Mutating an antibody against a Mesorhizobium methyltransferase

The target is a protein-L-isoaspartate O-methyltransferase family protein from Mesorhizobium, possibly one domain of it: HEAVLEIGTGLGYQTAILAELAGHVWSVEIIEEFASHAEALLQDLGLSNVSIRVGDGSRGWPEHAPFDKILVSVAAGRAPPALLEQLKPGGRLVLPVGPELGQLLTVIDKDSAGQLKTRKIIPVRFSRLETV

The starting antibody Fv, with its heavy chain (HC) and light chain (LC) each numbered sequentially, is: VH: EVQLVESGGGLVQPGGSLRLSCAASGFTFSNYYIHWVRQAPGKGLEWVAYIFADVSGISYADSVKGRFTISADTSKNTAYLQMNSLRAEDTAVYYCARNPSVDDLFEAFAYWGQGTLVTVSS VL: DIQMTQSPSSLSASVGDRVTITCRASQSIYIGLAWYQQKPGKAPKLLIYSASTLQSGVPSRFSGSRSGTDFTLTISSLQPEDFATYYCQQGLDYSLTFGQGTKVEIK

This is the structural model for those sequences.
């Protein structure tokens, strides 16, 4: 029943898994061809609780913010401010952060006052977040 | 106790070169971003560059890109700022600085050295 | 680059006055803003980071707040040692930037 924002839809396989676990999944993909493939996959699977937008993931999806959880499947040098803004108090953002050869999967929790607590979990290698 | 000590400042002619050092003690150097921040006489603060874990994360201000190179020797707990093609507007006190903690998401400068003066004049 | 517009450039105040200094970011930085105090001939001293978190050892008369991209440093009751220049700094962008500074002078 939670609202989840996914950055980096890709071909839609992770998106489909999230759709089984969440109330609604809002997913942003910068590559139009990947977004189209993901839409077709989700339709074939009968998953109706997903919305996909082609666009710059670093800007999130403010029209449907705030989100209970934000999952970023592409790497960023720093946490995008729009995603931090669009996270509900009590929400959790999970993203790979760092330079290409030093990415760390990072969990950021927003408290009731809007302050952030971060935990760096494991080294990872994700594709970079593309922006316009 | 955390200490940062800058050295290498001096008088240099326009077009010249100078290398600044920031010797660090009291913490594990490779776990922190080390920054250079400068202040021209009578002017405000200007961020110059940072380095993290030797070369894994480097960034420069536009005003110095292509002329300055930041580096580190983790075995000596020392960061360096190589300044080439110096101009009169590079005249400033140069500080090195470190963030408060390894877990901070936002860069802030909790620890500062005493500064070293670079004067670029003919 | 994210521009940090600080105002006023200077102000005169008396001991005991409430002083406010503002910074505006040219785009969202969430809470990624720090405030510094600098006295002549000295390195800057961190007062506040993450918009409102007081640095250890800083008196509680200093506070920071945020409204969107507008940030405020408040000194609730100005003390003689508070006459200094104050800077804001954004710490979230690829290229870190400072405000122009605010000189707080004795009236």
């Amino acid at each position: 029943h939670e609202a989840v924002l996914e950055i980096g839809t890709g071909l839609g396989y992770q998106t489909a898994i999230l759709a089984e676990l969440a109330g609604h999944v809002w997913s942003v993909e910068i590559i139009e061809e990947f977004a189209s493939h993901a839409e077709a996959l989700l339709q074939d699977l009968g998953l109706s609780n997903v919305s996909i937008r082609v666009g710059d993931g670093s800007r999130g999806w403010p029209e449907h913010a705030p989100f209970d959880k934000i999952l970023v499947s592409v790497a960023a040098g720093r946490a995008p401010p729009a995603l931090l803004e669009q996270l509900k108090p009590g929400g959790r953002l999970v993203l790979p952060v760092g330079p290409e050869l030093g990415q760390l999967l990072t969990v950021i929790d927003k408290d009731s006052a809007g302050q952030l607590k971060t935990r760096k979990i494991i080294p990872v290698r994700f594709s970079r977040l593309e922006t316009v | 106790e955390v200490q940062l000590v800058e050295s290498g400042g001096g008088l240099v002619q326009p077009g010249g070169s100078l290398r600044l050092s920031c010797a660090a003690s009291g913490f594990t150097f490779s776990n922190y971003y080390i920054h250079w921040v400068r202040q021209a006489p009578g002017k405000g603060l200007e961020w110059v560059a940072y380095i993290f874990a030797d070369v894994s994360g480097i960034s420069y201000a536009d005003s110095v890109k292509g002329r300055f190179t930041i580096s580190a020797d983790t075995s000596k707990n020392t960061a360096y700022l190589q300044m080439n093609s110096l101009r009169a507007e590079d005249t400033a006190v140069y500080y090195c600085a470190r963030n408060p903690s390894v877990d901070d998401l936002f860069e802030a400068f909790a620890y500062w050295g005493q500064g070293t003066l670079v004067t670029v004049s003919s | 680059d994210i521009q940090m517009t600080q105002s006023p450039s200077s102000l005169s105040a008396s001991v005991g006055d409430r002083v406010t200094i503002t910074c505006r970011a040219s785009q969202s930085i969430y809470i990624g803003l720090a405030w510094y105090q600098q006295k002549p001939g000295k390195a800057p001293k961190l007062l506040i980071y993450s918009a409102s978190t007081l640095q250890s050892g800083v008196p509680s008369r200093f506070s920071g707040s945020r409204s969107g991209t507008d940030f405020t440093l408040t000194i609730s009751s100005l003390q003689p040692e508070d006459f200094a220049t104050y800077y804001c700094q954004q710490g979230l962008d690829y290229s870190l930037t400072f405000g122009q500074g605010t000189k707080v002078e004795i009236k």

Every structure and every change in binding described here comes from computer prediction, with nothing measured in the lab.

The first round tries LC L92R. Owing to this mutation, the predicted complex weakens sharply. The original leucine, in the third LC loop, rests against target P81 while its backbone hydrogen bonds to target R78. With arginine there, the antibody has no reliable modelled position on the target. A plausible reading is that a long, positive side chain is a poor partner for proline and an unwelcome neighbor for another arginine. The starting sequence remains the working design.

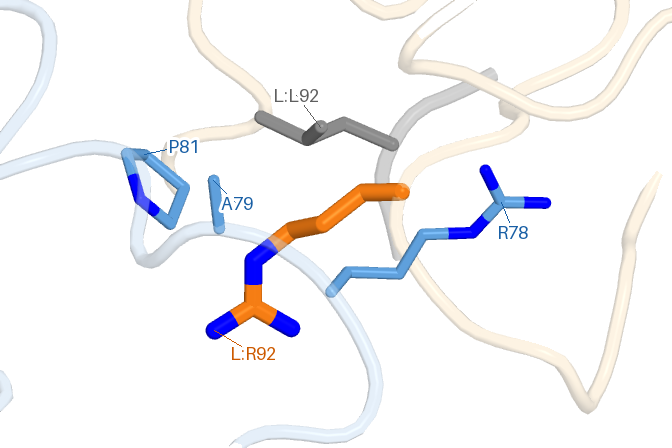
LC L92R near target R78, A79 and P81, with the old side chain in gray, the new one in orange and target residues in blue. In every panel, a dashed line is a polar contact in that particular model; the text goes by what most predictions agree on, which may be fewer bonds.

Next comes HC L105G. Relative to the working design, it is predicted to bind much worse. L105 sits in the third HC loop and lies against target I108, one hydrophobic side chain on another. Glycine removes that side chain and makes the backbone more flexible, and either effect could explain why the prediction no longer settles on a binding mode. The leucine stays.

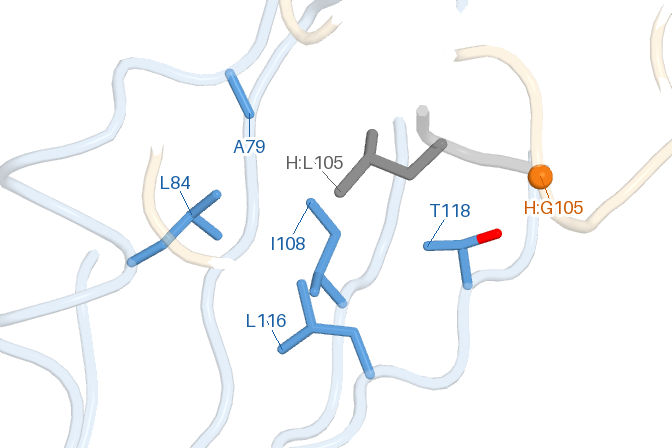
HC L105G, laid onto the earlier design's pose, with target A79, L84, I108, L116 and T118.

Round three combines HC N31D, HC Y33D and LC L96F. Put simply, the trio is predicted to make this binder stick to the target more tightly. The aspartates add negative charge to the first HC loop, and the phenylalanine adds an aromatic ring to the third LC loop. None of these positions touches the target consistently before or after, so direct contacts don't explain the gain, and no single mutation can claim it. All three enter the working design.

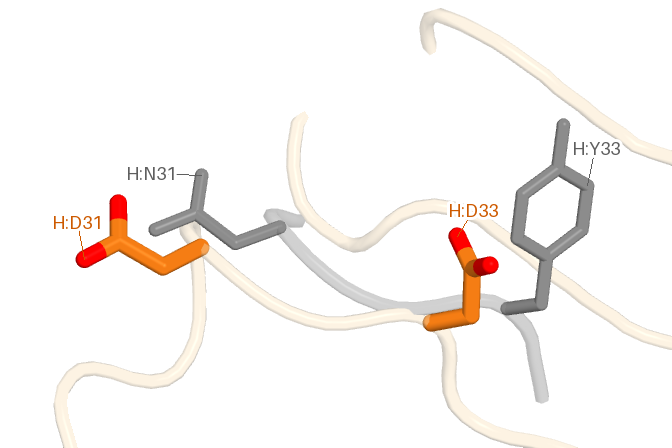
HC Y33D and HC N31D, with no target residue close enough to draw.

Round four makes HC L105I, LC S28T and LC Y30T. Owing to these mutations, the modelled complex becomes far weaker, and no dependable arrangement of it emerges. In the working design, HC L105 nestles among target A79, L84 and I108, and LC S28 hydrogen bonds to target E85. LC Y30 spreads across target L84, E85, K110 and L116 and hydrogen bonds to the backbone of target G114. Threonine is too short to cover that much surface, which makes Y30T a natural suspect. But the other two mutations add branching next to the backbone at contact sites, and could also contribute. The set is dropped.

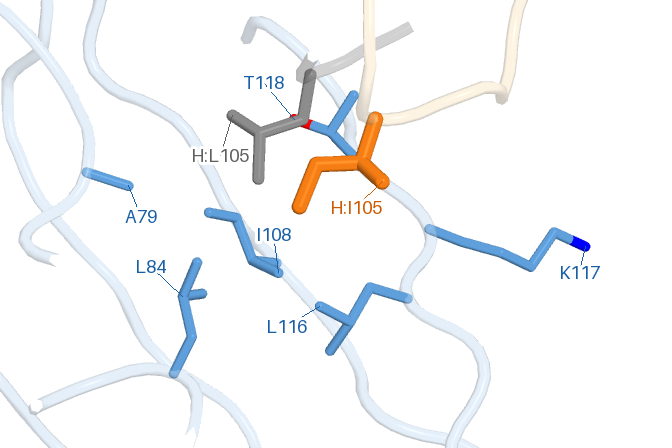
HC L105I among target A79, L84, I108, L116, K117 and T118.

Round five tests LC S50D, in the second LC loop. Relative to the working design, it is expected to bind about the same. Position 50 hydrogen bonds to target Q115 through its backbone, which aspartate offers just as serine does, and this may be why the swap is tolerated. Nearby, LC S52 loses its hydrogen bond to target Q115 while LC I31 gains contact with target L116. With no clear benefit, the serine is kept.

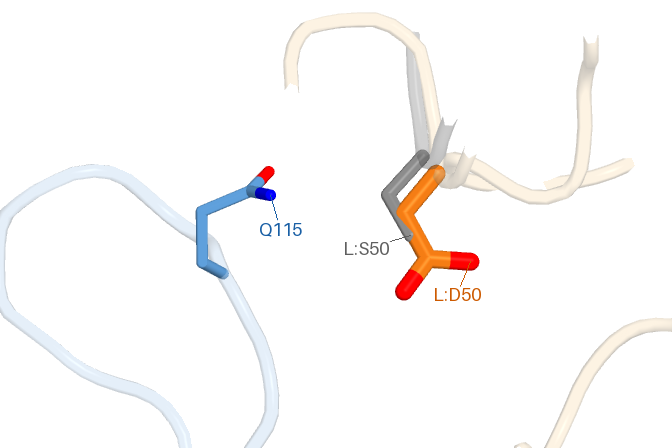
LC S50D beside target Q115.

Round six brings HC A108F. Put simply, it is expected to make the antibody hold the target more tightly. Neither the alanine nor the phenylalanine has a lasting contact with the target, so the interface offers no direct explanation. The larger side chain might brace the third HC loop, where HC L105 and F106 also sit, though that is only a guess. F108 joins the working design.

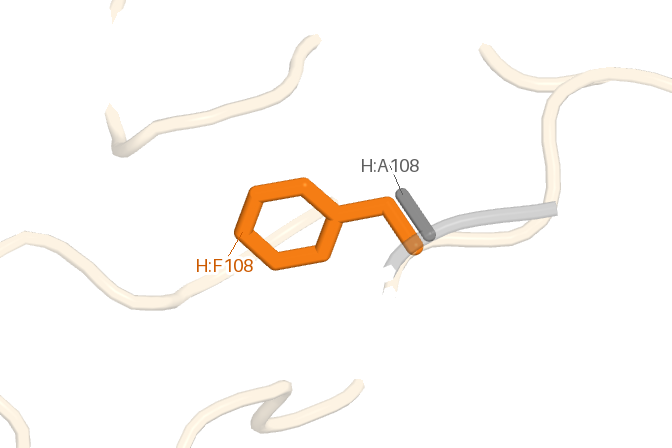
HC A108F, with no target residue near enough to be shown.

Round seven returns to the third LC loop with LC L92F. Owing to the swap, the complex is predicted to weaken greatly. The phenylalanine still meets target P81 and also reaches target A79, but the backbone hydrogen bond to target R78 disappears. Hydrophobic character alone is evidently not enough here: the rigid ring may push the loop away from where its backbone can make that bond. L92 is retained.

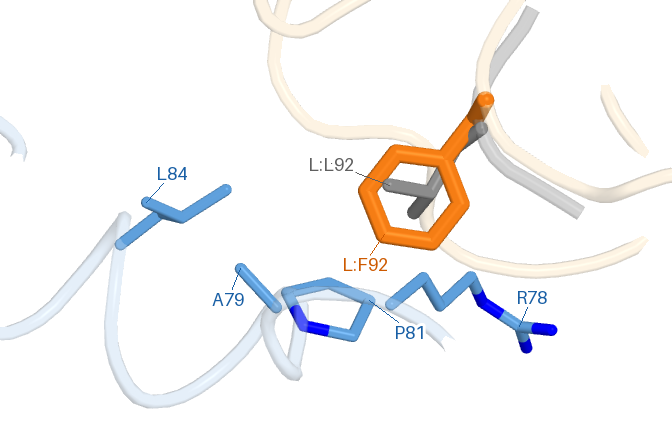
LC L92F with target R78, A79, P81 and L84.

Round eight joins LC I31L, LC S52Q and LC L92Y. Relative to the working design, this variant is predicted to bind worse. L31 leans on target Q115 as the isoleucine does, but Q52 only grazes that residue, where the shorter serine makes a hydrogen bond. Y92 lies against target R78 and P81 and trades the bond to R78 for one to the backbone of target A79.

The effects spread further. HC D103 gains contacts with target K117 and T118, and LC D93 with target R78. Meanwhile HC L105 loses its backbone bond to target R78 and its contact with target A79, and LC S28 loses its bond to target E85. A ring at LC 92 again seems to disturb the fit around R78, although the three mutations can't be separated. None is kept.

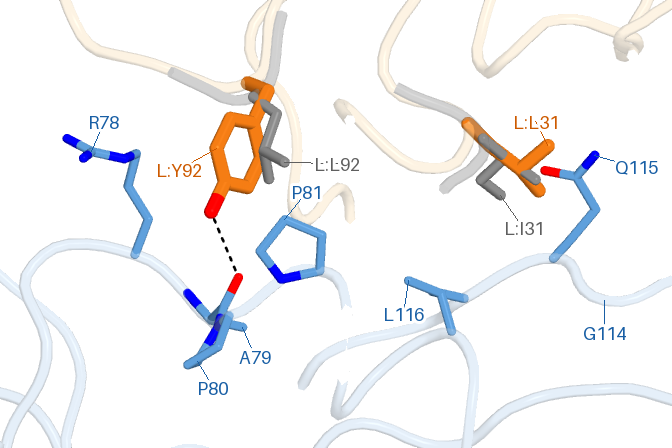
LC L92Y and LC I31L with target R78, A79, P80, P81, G114, Q115 and L116.

Round nine tries LC Y94E. Put simply, the binder is predicted to stick about as well as before. The tyrosine lies along target R78 and hydrogen bonds to the backbone of target G77. Glutamate keeps the first contact and gives up the second, suggesting that the bond to G77 matters little. It forms no salt bridge with R78 despite the opposite charge, a reminder that proximity does not guarantee pairing. The working design keeps Y94.

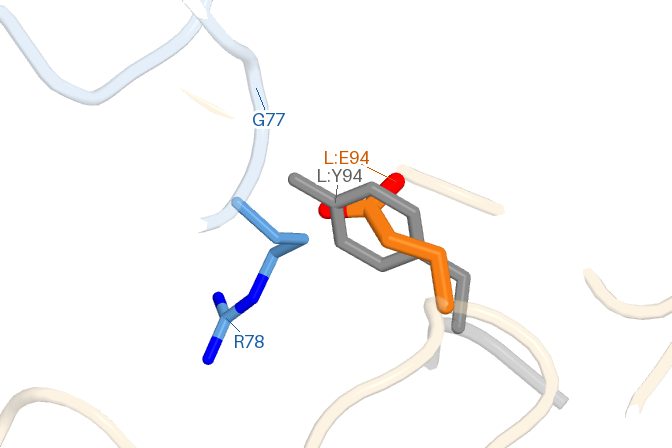
LC Y94E next to target G77 and R78.

Round ten tests LC S28R, in the first LC loop. Owing to this mutation, the computed complex is much weaker. Serine hydrogen bonds to target E85, and arginine might look like a route to a salt bridge, yet the antibody no longer docks in any convincing way. Perhaps the space is too tight for so long a side chain. Target E85 also already has a positive partner in LC R66, a framework residue. S28 stays.

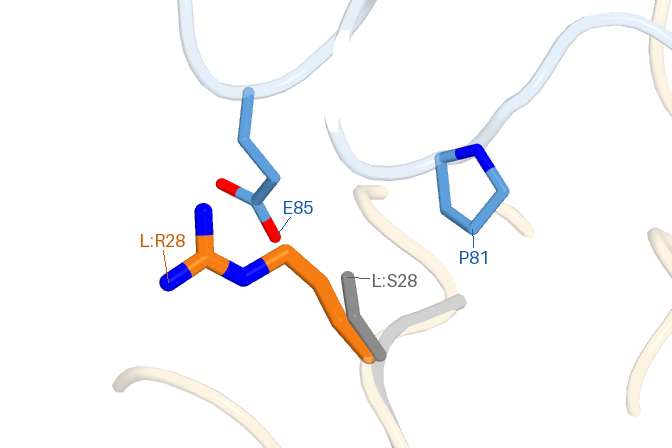
LC S28R, laid onto the earlier design's pose, with target P81 and E85.

Round eleven makes HC F29L, HC F52R and HC V102E. Relative to the working design, the combination is predicted to bind better. Position 29 stays clear of the target, and position 102 only brushes target K120 as either valine or glutamate. R52, in the second HC loop, comes close to K120 where the phenylalanine has no regular contact, and such a meeting of positive charges would normally be a cost.

The gain may lie elsewhere: HC V55 now meets target L104, and HC D103 settles against target R119 and K120, while LC Y94 lets go of target G77. The heavy chain seems to seat itself more fully, but which mutation is responsible is unknown. All three are carried forward.

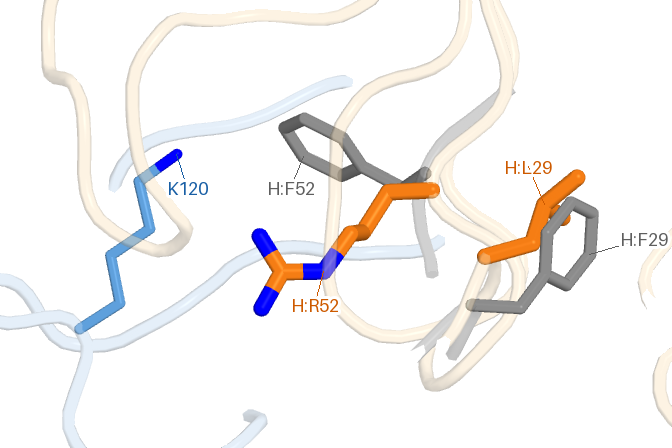
HC F52R and HC F29L, with the old binder laid onto the new pose and target K120 drawn.

Round twelve combines HC D33W, HC E107Q and LC S28L. Put simply, these are predicted to loosen the binder's grip. HC E107 lies against target R78 and forms a salt bridge with it, whereas neutral glutamine keeps no stable contact. HC W33 loses the aspartate's faint touch on target K120. LC L28 keeps contact with target P81 and adds A82, but has no hydroxyl to bond with target E85.

Elsewhere, LC Y94 regains its bond to target G77 and HC R52 moves away from target K120, but HC V55 parts from target L104 and HC D103 from target R119. The lost polar pairings are a reasonable explanation, though neither is tested alone. The working design is unchanged.

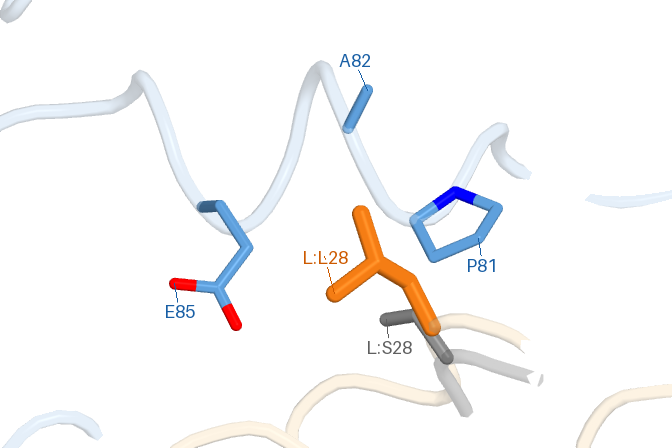
LC S28L with target P81, A82 and E85.

Round thirteen tries LC Y30I, LC S50K and LC F96L. Owing to this set, the predicted complex weakens severely, leaving no trustworthy placement for the antibody. In the working design, Y30 covers its broad patch and hydrogen bonds to target K110 as well as the G114 backbone. S50 bonds to target Q115, and F96 by now rests against target R78. Isoleucine and leucine lack the flat faces of the rings they replace, and lysine brings length and charge to a small residue's site. Any of these could hurt, and all are discarded.

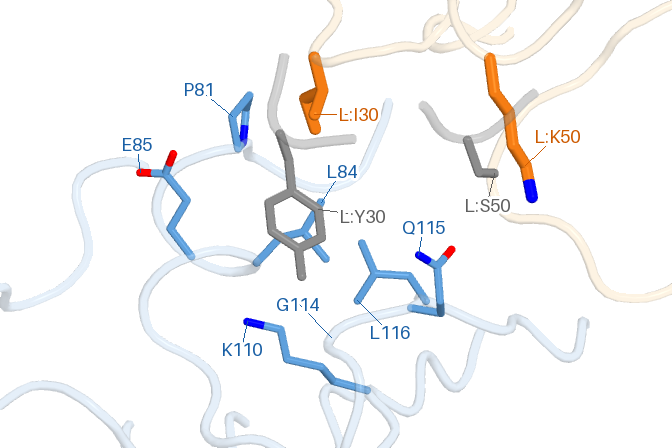
LC Y30I and LC S50K with target P81, L84, E85, K110, G114, Q115 and L116.

Round fourteen makes HC G57D, HC F106L and LC Y30F. Relative to the working design, the variant is expected to bind far worse. HC G57 only skims target P99, L101 and G102, while aspartate sits against P99. HC F106 covers target L84 and L116, but leucine leaves both and has just a glancing contact with target R78. LC F30 covers the same surface as tyrosine, yet without the hydroxyl the hydrogen bonds to target K110 and G114 are gone. Since F106 and Y30 share the patch around L84 and L116, altering both may be especially costly, though the blame can't be divided. None is adopted.

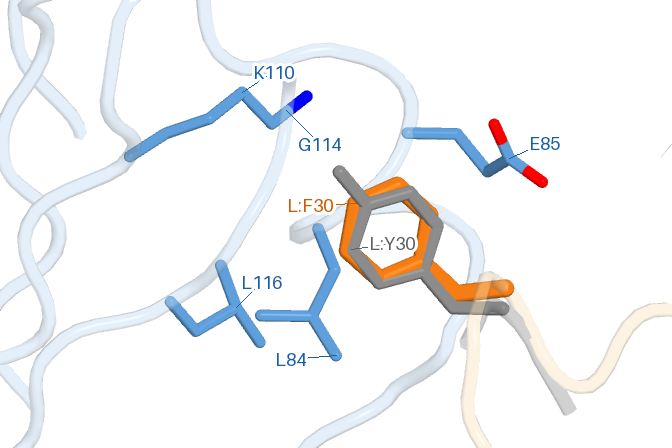
LC Y30F with target L84, E85, K110, G114 and L116.

Round fifteen tests LC L92E. Put simply, it is expected to make the antibody stick less tightly. Glutamate preserves both the backbone bond to target R78 and the contact with target P81, so the local contacts don't account for the decline. LC I31 gains target L116 and LC Y94 regains target G77, but HC V55 loses target L104, HC D103 loses target R119, and HC D104 loses its backbone bond to target K120. A charged group may suit the proline surface less well than leucine and shift the whole antibody a little. L92 stays.

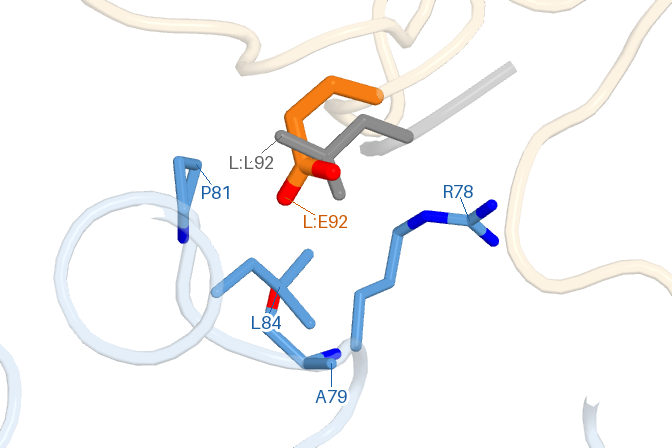
LC L92E with target R78, A79, P81 and L84.

The best design overall is the one from round eleven, carrying HC F29L, N31D, Y33D, F52R, V102E and A108F together with LC L96F. It is predicted to bind far better than the start, and its interface is modelled with confidence.

Its sequence is: VH: EVQLVESGGGLVQPGGSLRLSCAASGFTLSDYDIHWVRQAPGKGLEWVAYIRADVSGISYADSVKGRFTISADTSKNTAYLQMNSLRAEDTAVYYCARNPSEDDLFEFFAYWGQGTLVTVSS VL: DIQMTQSPSSLSASVGDRVTITCRASQSIYIGLAWYQQKPGKAPKLLIYSASTLQSGVPSRFSGSRSGTDFTLTISSLQPEDFATYYCQQGLDYSFTFGQGTKVEIK

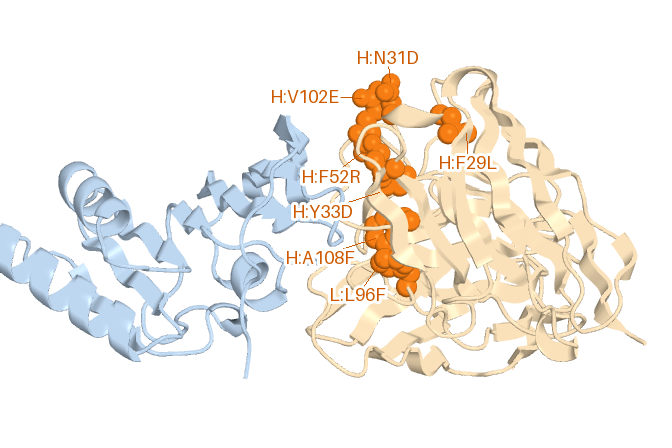
The whole final complex, with the target in pale blue, the binder in pale orange and side chains that differ from the start as orange spheres.

For this target, the predictions favor hydrophobic cover over A79, L84, I108 and L116, supplied by a leucine at HC 105 and aromatic rings at HC 106 and LC 30. Tyrosine at LC 30 also hydrogen bonds to target K110 and G114. The case for these rings rests on combined mutations, while the need for a side chain at HC 105 is seen in isolation. Leucine is preferred at LC 92, against target P81, over arginine, glutamate and phenylalanine, and over tyrosine in combination.

Around that core, the favored design gives target R78 an acidic partner in HC E107, backbone hydrogen bonds from HC L105 and LC G91 and L92, and the rings of LC Y94 and F96. Target E85 pairs with a small hydroxyl at LC 28 and with LC R66, and target Q115 with the small polar residues LC S50, S52 and T53. HC V55 meets target L104, and HC D103 and D104 lie by target K120. LC 50 tolerates aspartate and LC 94 glutamate, without predicted gain.

The predictions argue against arginine at LC 28 or 92 and against trimming the hydrophobic anchors. Every predicted improvement comes from positions that had little or no contact with the target, so the favored approach is to preserve the central contacts and vary the residues around them.